User: What is the target, and where does the binder sit on it?

Reply: It is a cytochrome c from Siphonobacter. The site combines a patch around Ile41, Thr44, Cys45, Leu52 and Val53 with a proline-rich loop running from Gly84 to Met91. The structures here are models, so every effect on binding is a prediction rather than a measurement.

User: The target sequence is: MNKTLLPLLGLVAALFVGTDASAQSKTDPPAEIKALLEKNICLTCHKVNERLVGPAYTDVAKKKYKPEQIVELIYKPKPSNWPGYPPMAPMTQVPKEDAMKIAKWIVSLNAPAKKK

The starting 65-residue minibinder is: GEEERREAMRRLLLMALEYVEREFPPEERRREGVRTYETYMRVFGEYFTEEAKREIDERMRRVLQ

Structure prediction before any mutation:
Amino acid sequence: MNKTLLPLLGLVAALFVGTDASAQSKTDPPAEIKALLEKNICLTCHKVNERLVGPAYTDVAKKKYKPEQIVELIYKPKPSNWPGYPPMAPMTQVPKEDAMKIAKWIVSLNAPAKKK
Amino acid sequence: GEEERREAMRRLLLMALEYVEREFPPEERRREGVRTYETYMRVFGEYFTEEAKREIDERMRRVLQ
Repeated sequence: MNKTLLPLLGLVAALFVGTDASAQSKTDPPAEIKALLEKNICLTCHKVNERLVGPAYTDVAKKKYKPEQIVELIYKPKPSNWPGYPPMAPMTQVPKEDAMKIAKWIVSLNAPAKKK
Repeated sequence: GEEERREAMRRLLLMALEYVEREFPPEERRREGVRTYETYMRVFGEYFTEEAKREIDERMRRVLQ
């Protein structure tokens, strides 16, 4: 039901119609990652492909952080990276192994499928 | 369950307000505290119990001082 967006910006939609819609909506986390996100209470404030309290994970992926940078931001957030959002408190209770797995998954949301 | 999710929302907001109170300078603290409170209430306000709202409001008073 996105018809209200199309009438106002119809000319702009002609540029990249096929690229933006399908990849974002098909990025549900694998079961292991979903369990980690739930265990660590990440989905209370985040969604994969749209904003909630914090940015969508696909928007985080577009920043092109390395996994280690995302892990650091989980423990030492930088609110200035996201000026339109409330600051995220440090999530010091998240095990580092969980944070790294989540971070690698977030990074993968912006990568093309790899073959070979 | 739903009760665990409500408790997580309460804890996360209180943690965020405590972070704002302790780590931001006074001129930014009020702005960031209001942004935090308004965002959580807009997204989750109907899910907070009245007891949780009272606790959150008490913390907000400290942030706004």

In the binder's second helix, Thr39 rests on the target's Val53 and Pro86. Where does Thr39Glu stand relative to the starting design, our reference?

Reply: Level with it, in the prediction. Glu39 forms a salt bridge with the target's Arg51 and keeps Pro86, but loses Val53. The binder's Arg35 trades its Tyr85 contact for a hydrogen bond to the target's Pro83 backbone. Gains and losses may cancel, and Thr39 stays.

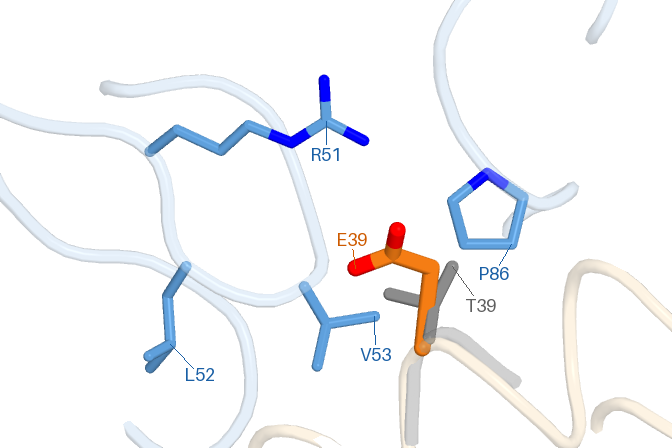
Thr39Glu near the target's Arg51, Leu52, Val53 and Pro86, with the old side chain gray, the new one orange and target residues blue. These views use one predicted model apiece and draw its polar contacts as dashes; the text goes by what most predictions agree on, which may be fewer bonds.

User: Met9, in the binder's first helix, touches the target's Thr44. After Met9Tyr, does the binder bind more or less avidly?

Reply: Apparently neither; predicted binding looks unchanged. The ring meets the same threonine and finds no new partner, so Met9 remains.

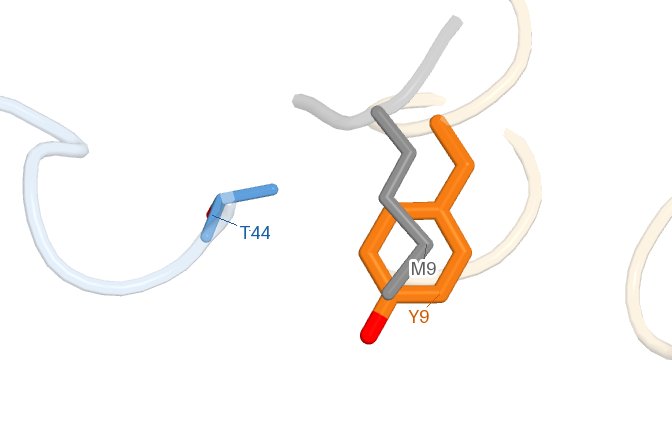
Met9Tyr beside the target's Thr44.

User: The binder's Ala16 grazes the target's Pro87 and Ala89, while Phe24, in a binder loop, lies against Pro79 and Pro87. Ala16Leu/Phe24His: good idea or bad?

Reply: Bad; predicted binding drops sharply, and no reliable bound arrangement emerges. Leucine may crowd the target loop, or the more polar histidine may cover the prolines poorly. This mutant cannot separate the two.

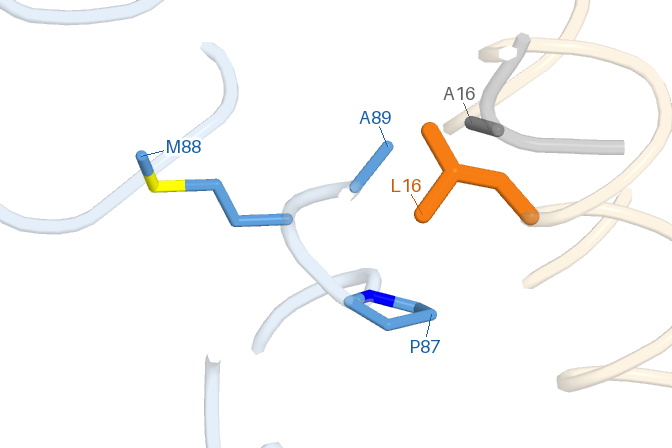
Ala16Leu with the target's Pro87, Met88 and Ala89.

User: Arg5, in the first helix, has no lasting contact with the target. Is Arg5Ile a stronger binder than the reference?

Reply: No, it is predicted to be weaker, and its placement becomes uncertain. The contacts don't explain why.

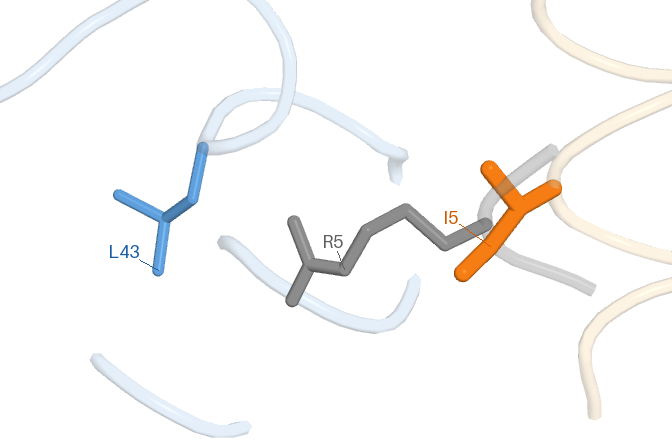
Arg5Ile and the target's Leu43.

User: Val20, on the same helix, touches the target's Pro87. Explain whether Val20Ile gains or loses affinity.

Reply: It gains predicted affinity and becomes the reference. Ile20 still meets Pro87, and its extra carbon probably fits more snugly against the nonpolar proline ring.

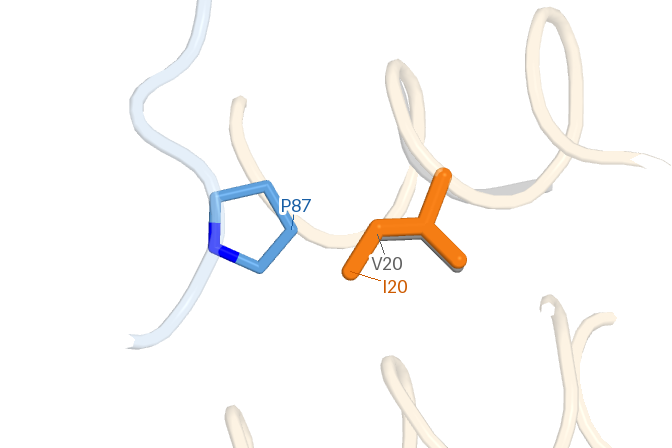
Val20Ile against the target's Pro87.

User: Glu32 reaches the target's Pro87 from the second helix. Does Glu32Lys push affinity up or down?

Reply: Far down in the prediction, with no dependable docking. The charge reversal could matter, though the glutamate shows no salt bridge to the target.

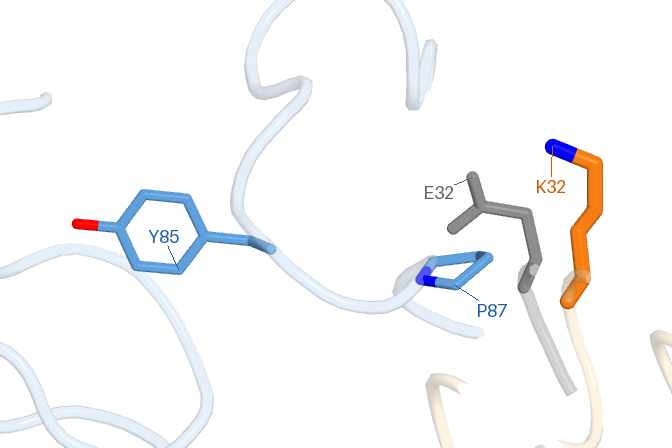
Glu32Lys near the target's Tyr85 and Pro87.

User: The binder's Phe44, also in the second helix, lies on the target's Thr44 and Val53. Where does Phe44Ala stand?

Reply: About level with the reference, as modelled. Alanine makes no steady target contact, which suggests the ring's packing is dispensable here. Phe44 is retained.

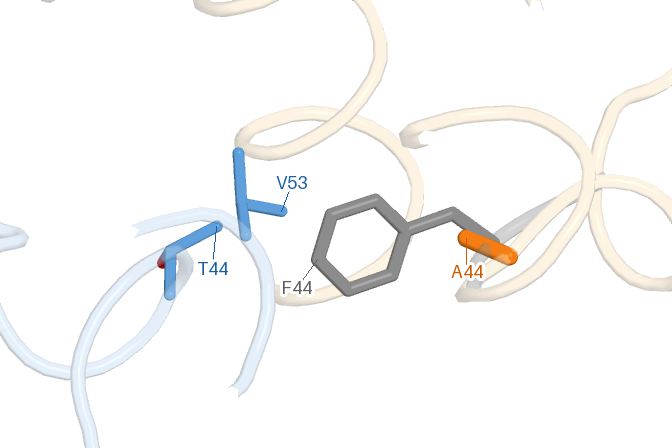
Phe44Ala with the target's Thr44 and Val53.

User: Leu12, in the first helix, touches the target's Ile41, Thr44, Cys45 and Met91. Is binding more or less avid after Leu12Ile?

Reply: Less avid, the model suggests. Ile12 keeps the first three contacts but loses Met91. Isoleucine branches closer to the backbone, so it probably cannot span both parts of the site as leucine does.

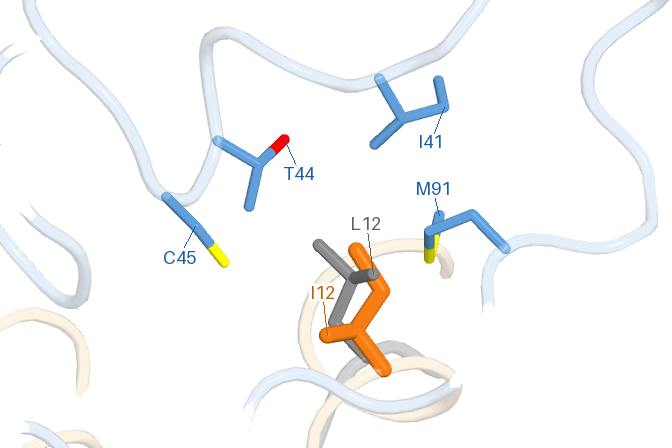
Leu12Ile among the target's Ile41, Thr44, Cys45 and Met91.

User: Arg11 in the first helix brushes the target's Ile41, and Tyr40 in the second leans on its Val53. Is Arg11Lys/Tyr40Gln a good idea?

Reply: No; expected binding falls steeply, and the binder has no clear position. Losing an aromatic ring against valine is a plausible cause, but the lysine may contribute too.

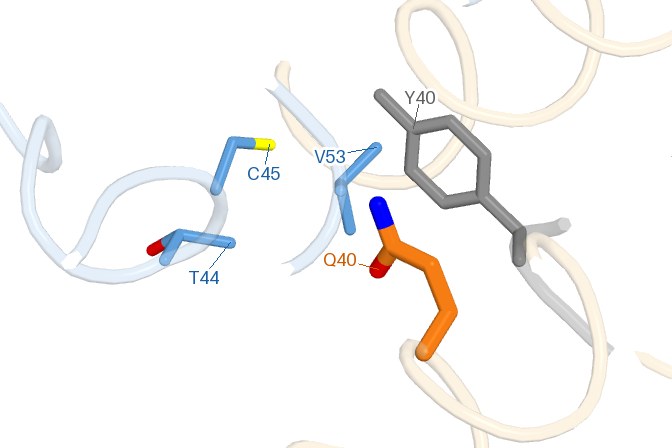
Tyr40Gln near the target's Thr44, Cys45 and Val53.

User: Back to the binder's Glu32, on the target's Pro87. Is Glu32Val stronger than the reference?

Reply: No, far weaker by prediction, again without a trustworthy complex. Since neutral valine and positive lysine both do badly, glutamate's negative charge, its shape or both seem to be needed.

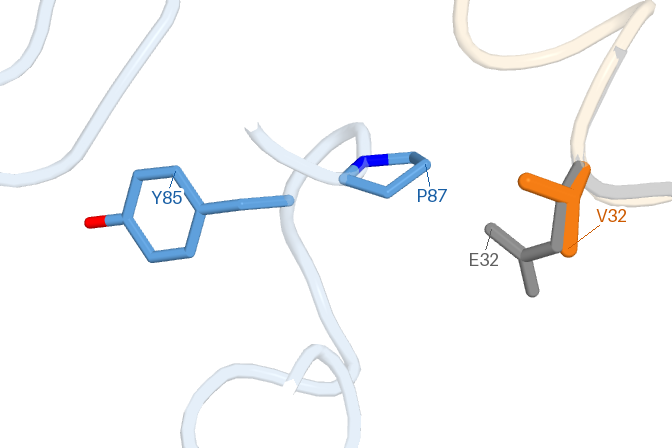
Glu32Val near the target's Tyr85 and Pro87.

User: Met15, in the first helix, contacts the target's Ala89. Does Met15Phe gain or lose affinity?

Reply: It loses predicted affinity. Phe15 reaches Met88, Ala89 and Pro90, but the binder's Leu12 comes off the target's Ile41 and Thr44, and its Tyr19 comes off Met88. The rigid ring seems to win its contacts by displacing others.

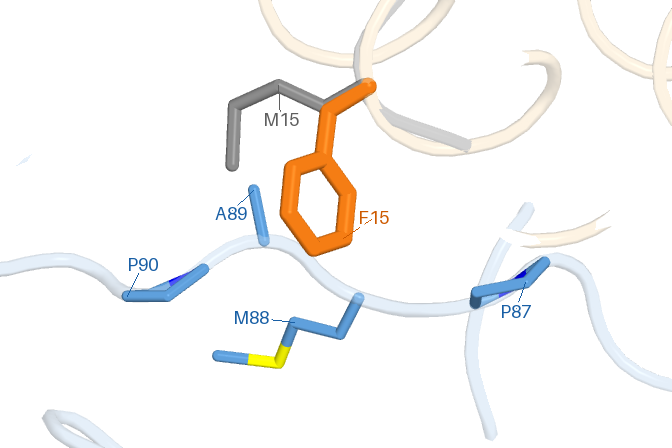
Met15Phe with the target's Pro87, Met88, Ala89 and Pro90, the old binder laid onto the new pose.

User: Does Phe44Val, replacing the binder ring on the target's Thr44 and Val53, move affinity up or down?

Reply: Down, according to the model, which cannot place this mutant confidently. Alanine is tolerated, so losing the ring is not explanation enough. Valine's early branching may suit the helix poorly.

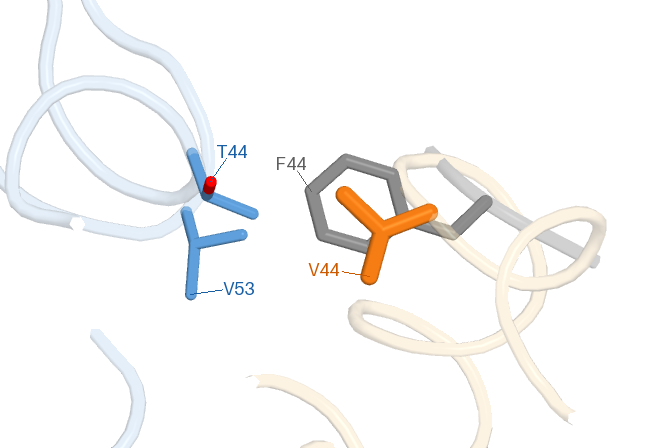
Phe44Val with the target's Thr44 and Val53.

User: The binder's Val43 touches the target's Leu52, next to Phe44 on the target's Thr44 and Val53. How does Val43Ile/Phe44Tyr compare with the reference?

Reply: It is predicted to come out ahead, and both changes carry forward. Ile43 covers Val53 as well as Leu52. Tyr44 gives up Val53 but stays on the target's Thr44 and hydrogen-bonds to its backbone. Better nonpolar coverage, the new bond or both could be responsible.

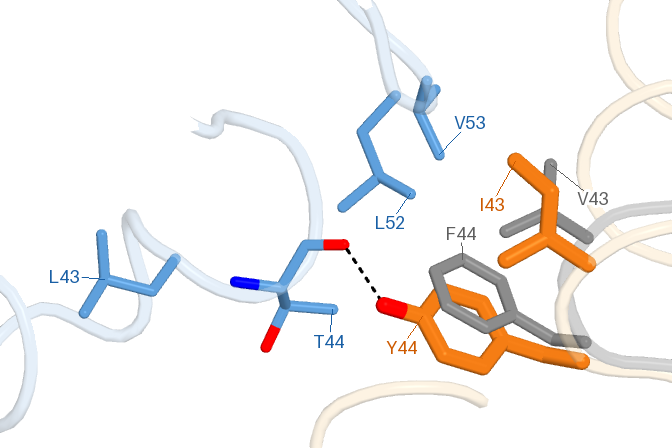
Val43Ile/Phe44Tyr with the target's Leu43, Thr44, Leu52 and Val53.

User: In this reference, Met9 still touches the target's Thr44. Does Met9Tyr now bind more or less avidly?

Reply: Less avidly in the model, although Tyr9 keeps that contact. The same change was neutral earlier, so its surroundings appear to matter. Perhaps it now competes for room with the binder's Tyr44, but the contacts don't establish that.

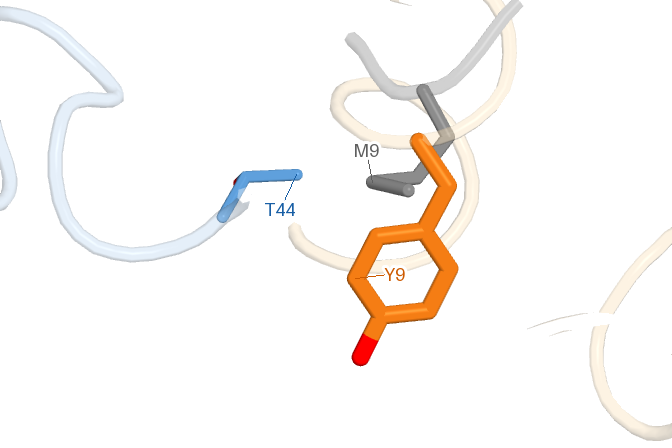
Met9Tyr at the target's Thr44 in the updated binder.

User: Thr36, in the second helix, sits on the target's Pro86. Is Thr36Gly good or bad for binding?

Reply: Bad; computed binding drops heavily, and no convincing pose remains. Glycine removes the side chain that meets the proline and may also loosen the helix.

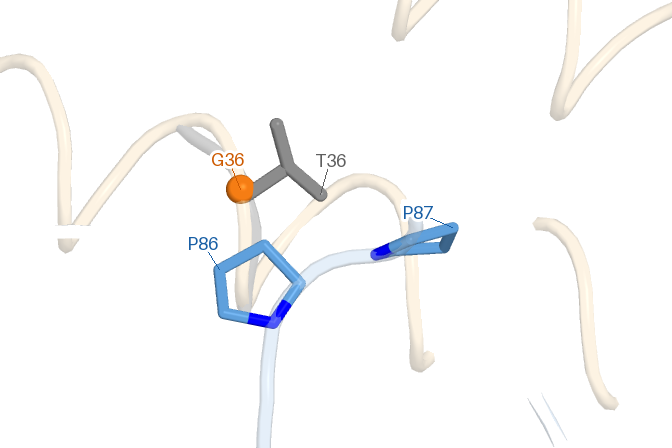
Thr36Gly near the target's Pro86 and Pro87, the mutant laid onto the earlier design's pose.

User: And the binder's Met9 on the target's Thr44: is Met9Arg stronger than the reference?

Reply: Yes, much stronger by prediction, and it is adopted. Arg9 touches that same threonine with no salt bridge in evidence, so the contacts leave the gain unexplained. A flexible chain with a charged, water-friendly tip may suit this spot better than methionine or tyrosine.

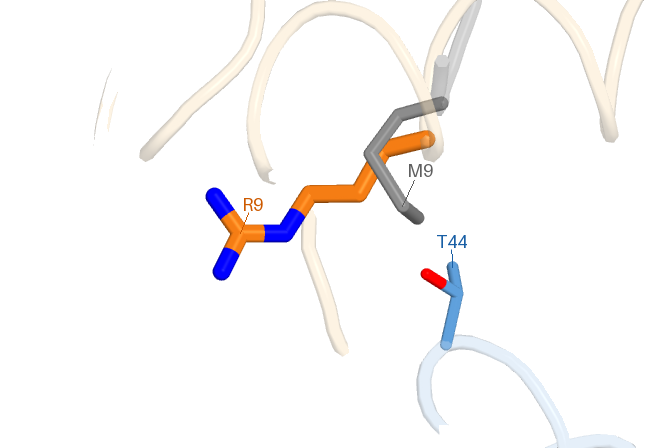
Met9Arg beside the target's Thr44.

User: Which design is best overall?

Reply: The one carrying Met9Arg/Val20Ile/Val43Ile/Phe44Tyr. It is predicted to bind far better than the start, with a confidently modelled interface.

Its sequence is: GEEERREARRRLLLMALEYIEREFPPEERRREGVRTYETYMRIYGEYFTEEAKREIDERMRRVLQ

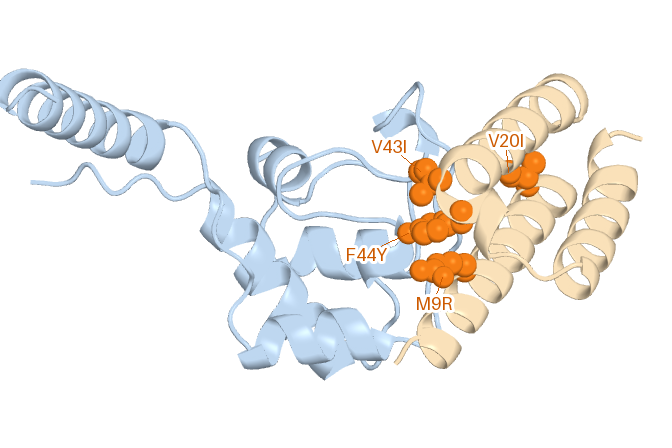
The whole final complex, with the target pale blue, the binder pale orange and side chains that differ from the start as orange spheres.

User: What does this target want from a binder?

Reply: The predictions favor closely fitted, largely nonpolar coverage of both parts of the site. On the target's proline-rich surface, the binder's Tyr19, Ile20 and Phe24 supply rings and a branched chain around Pro87, while Glu32, Arg35, Thr36 and Thr39 line the loop from the second helix. Glu32 and Thr36 look especially worth preserving.

At the other patch, the models favor leucine at binder position 12 to link the target's Ile41 and Thr44 with Met91, and arginine at position 9. The binder's Tyr40 and Ile43 cover Val53, with Ile43 also on Leu52, and Tyr44 offers a backbone hydrogen bond, though the benefit of Ile43 and Tyr44 is seen only as a pair.

The predictions argue against aromatic rings at binder positions 9 and 15, isoleucine at 5 or 12, lysine or valine at 32, glycine at 36 and valine at 44, as well as the pairs Ala16Leu/Phe24His and Arg11Lys/Tyr40Gln. A new contact, even a salt bridge, may bring no predicted gain when it costs existing packing.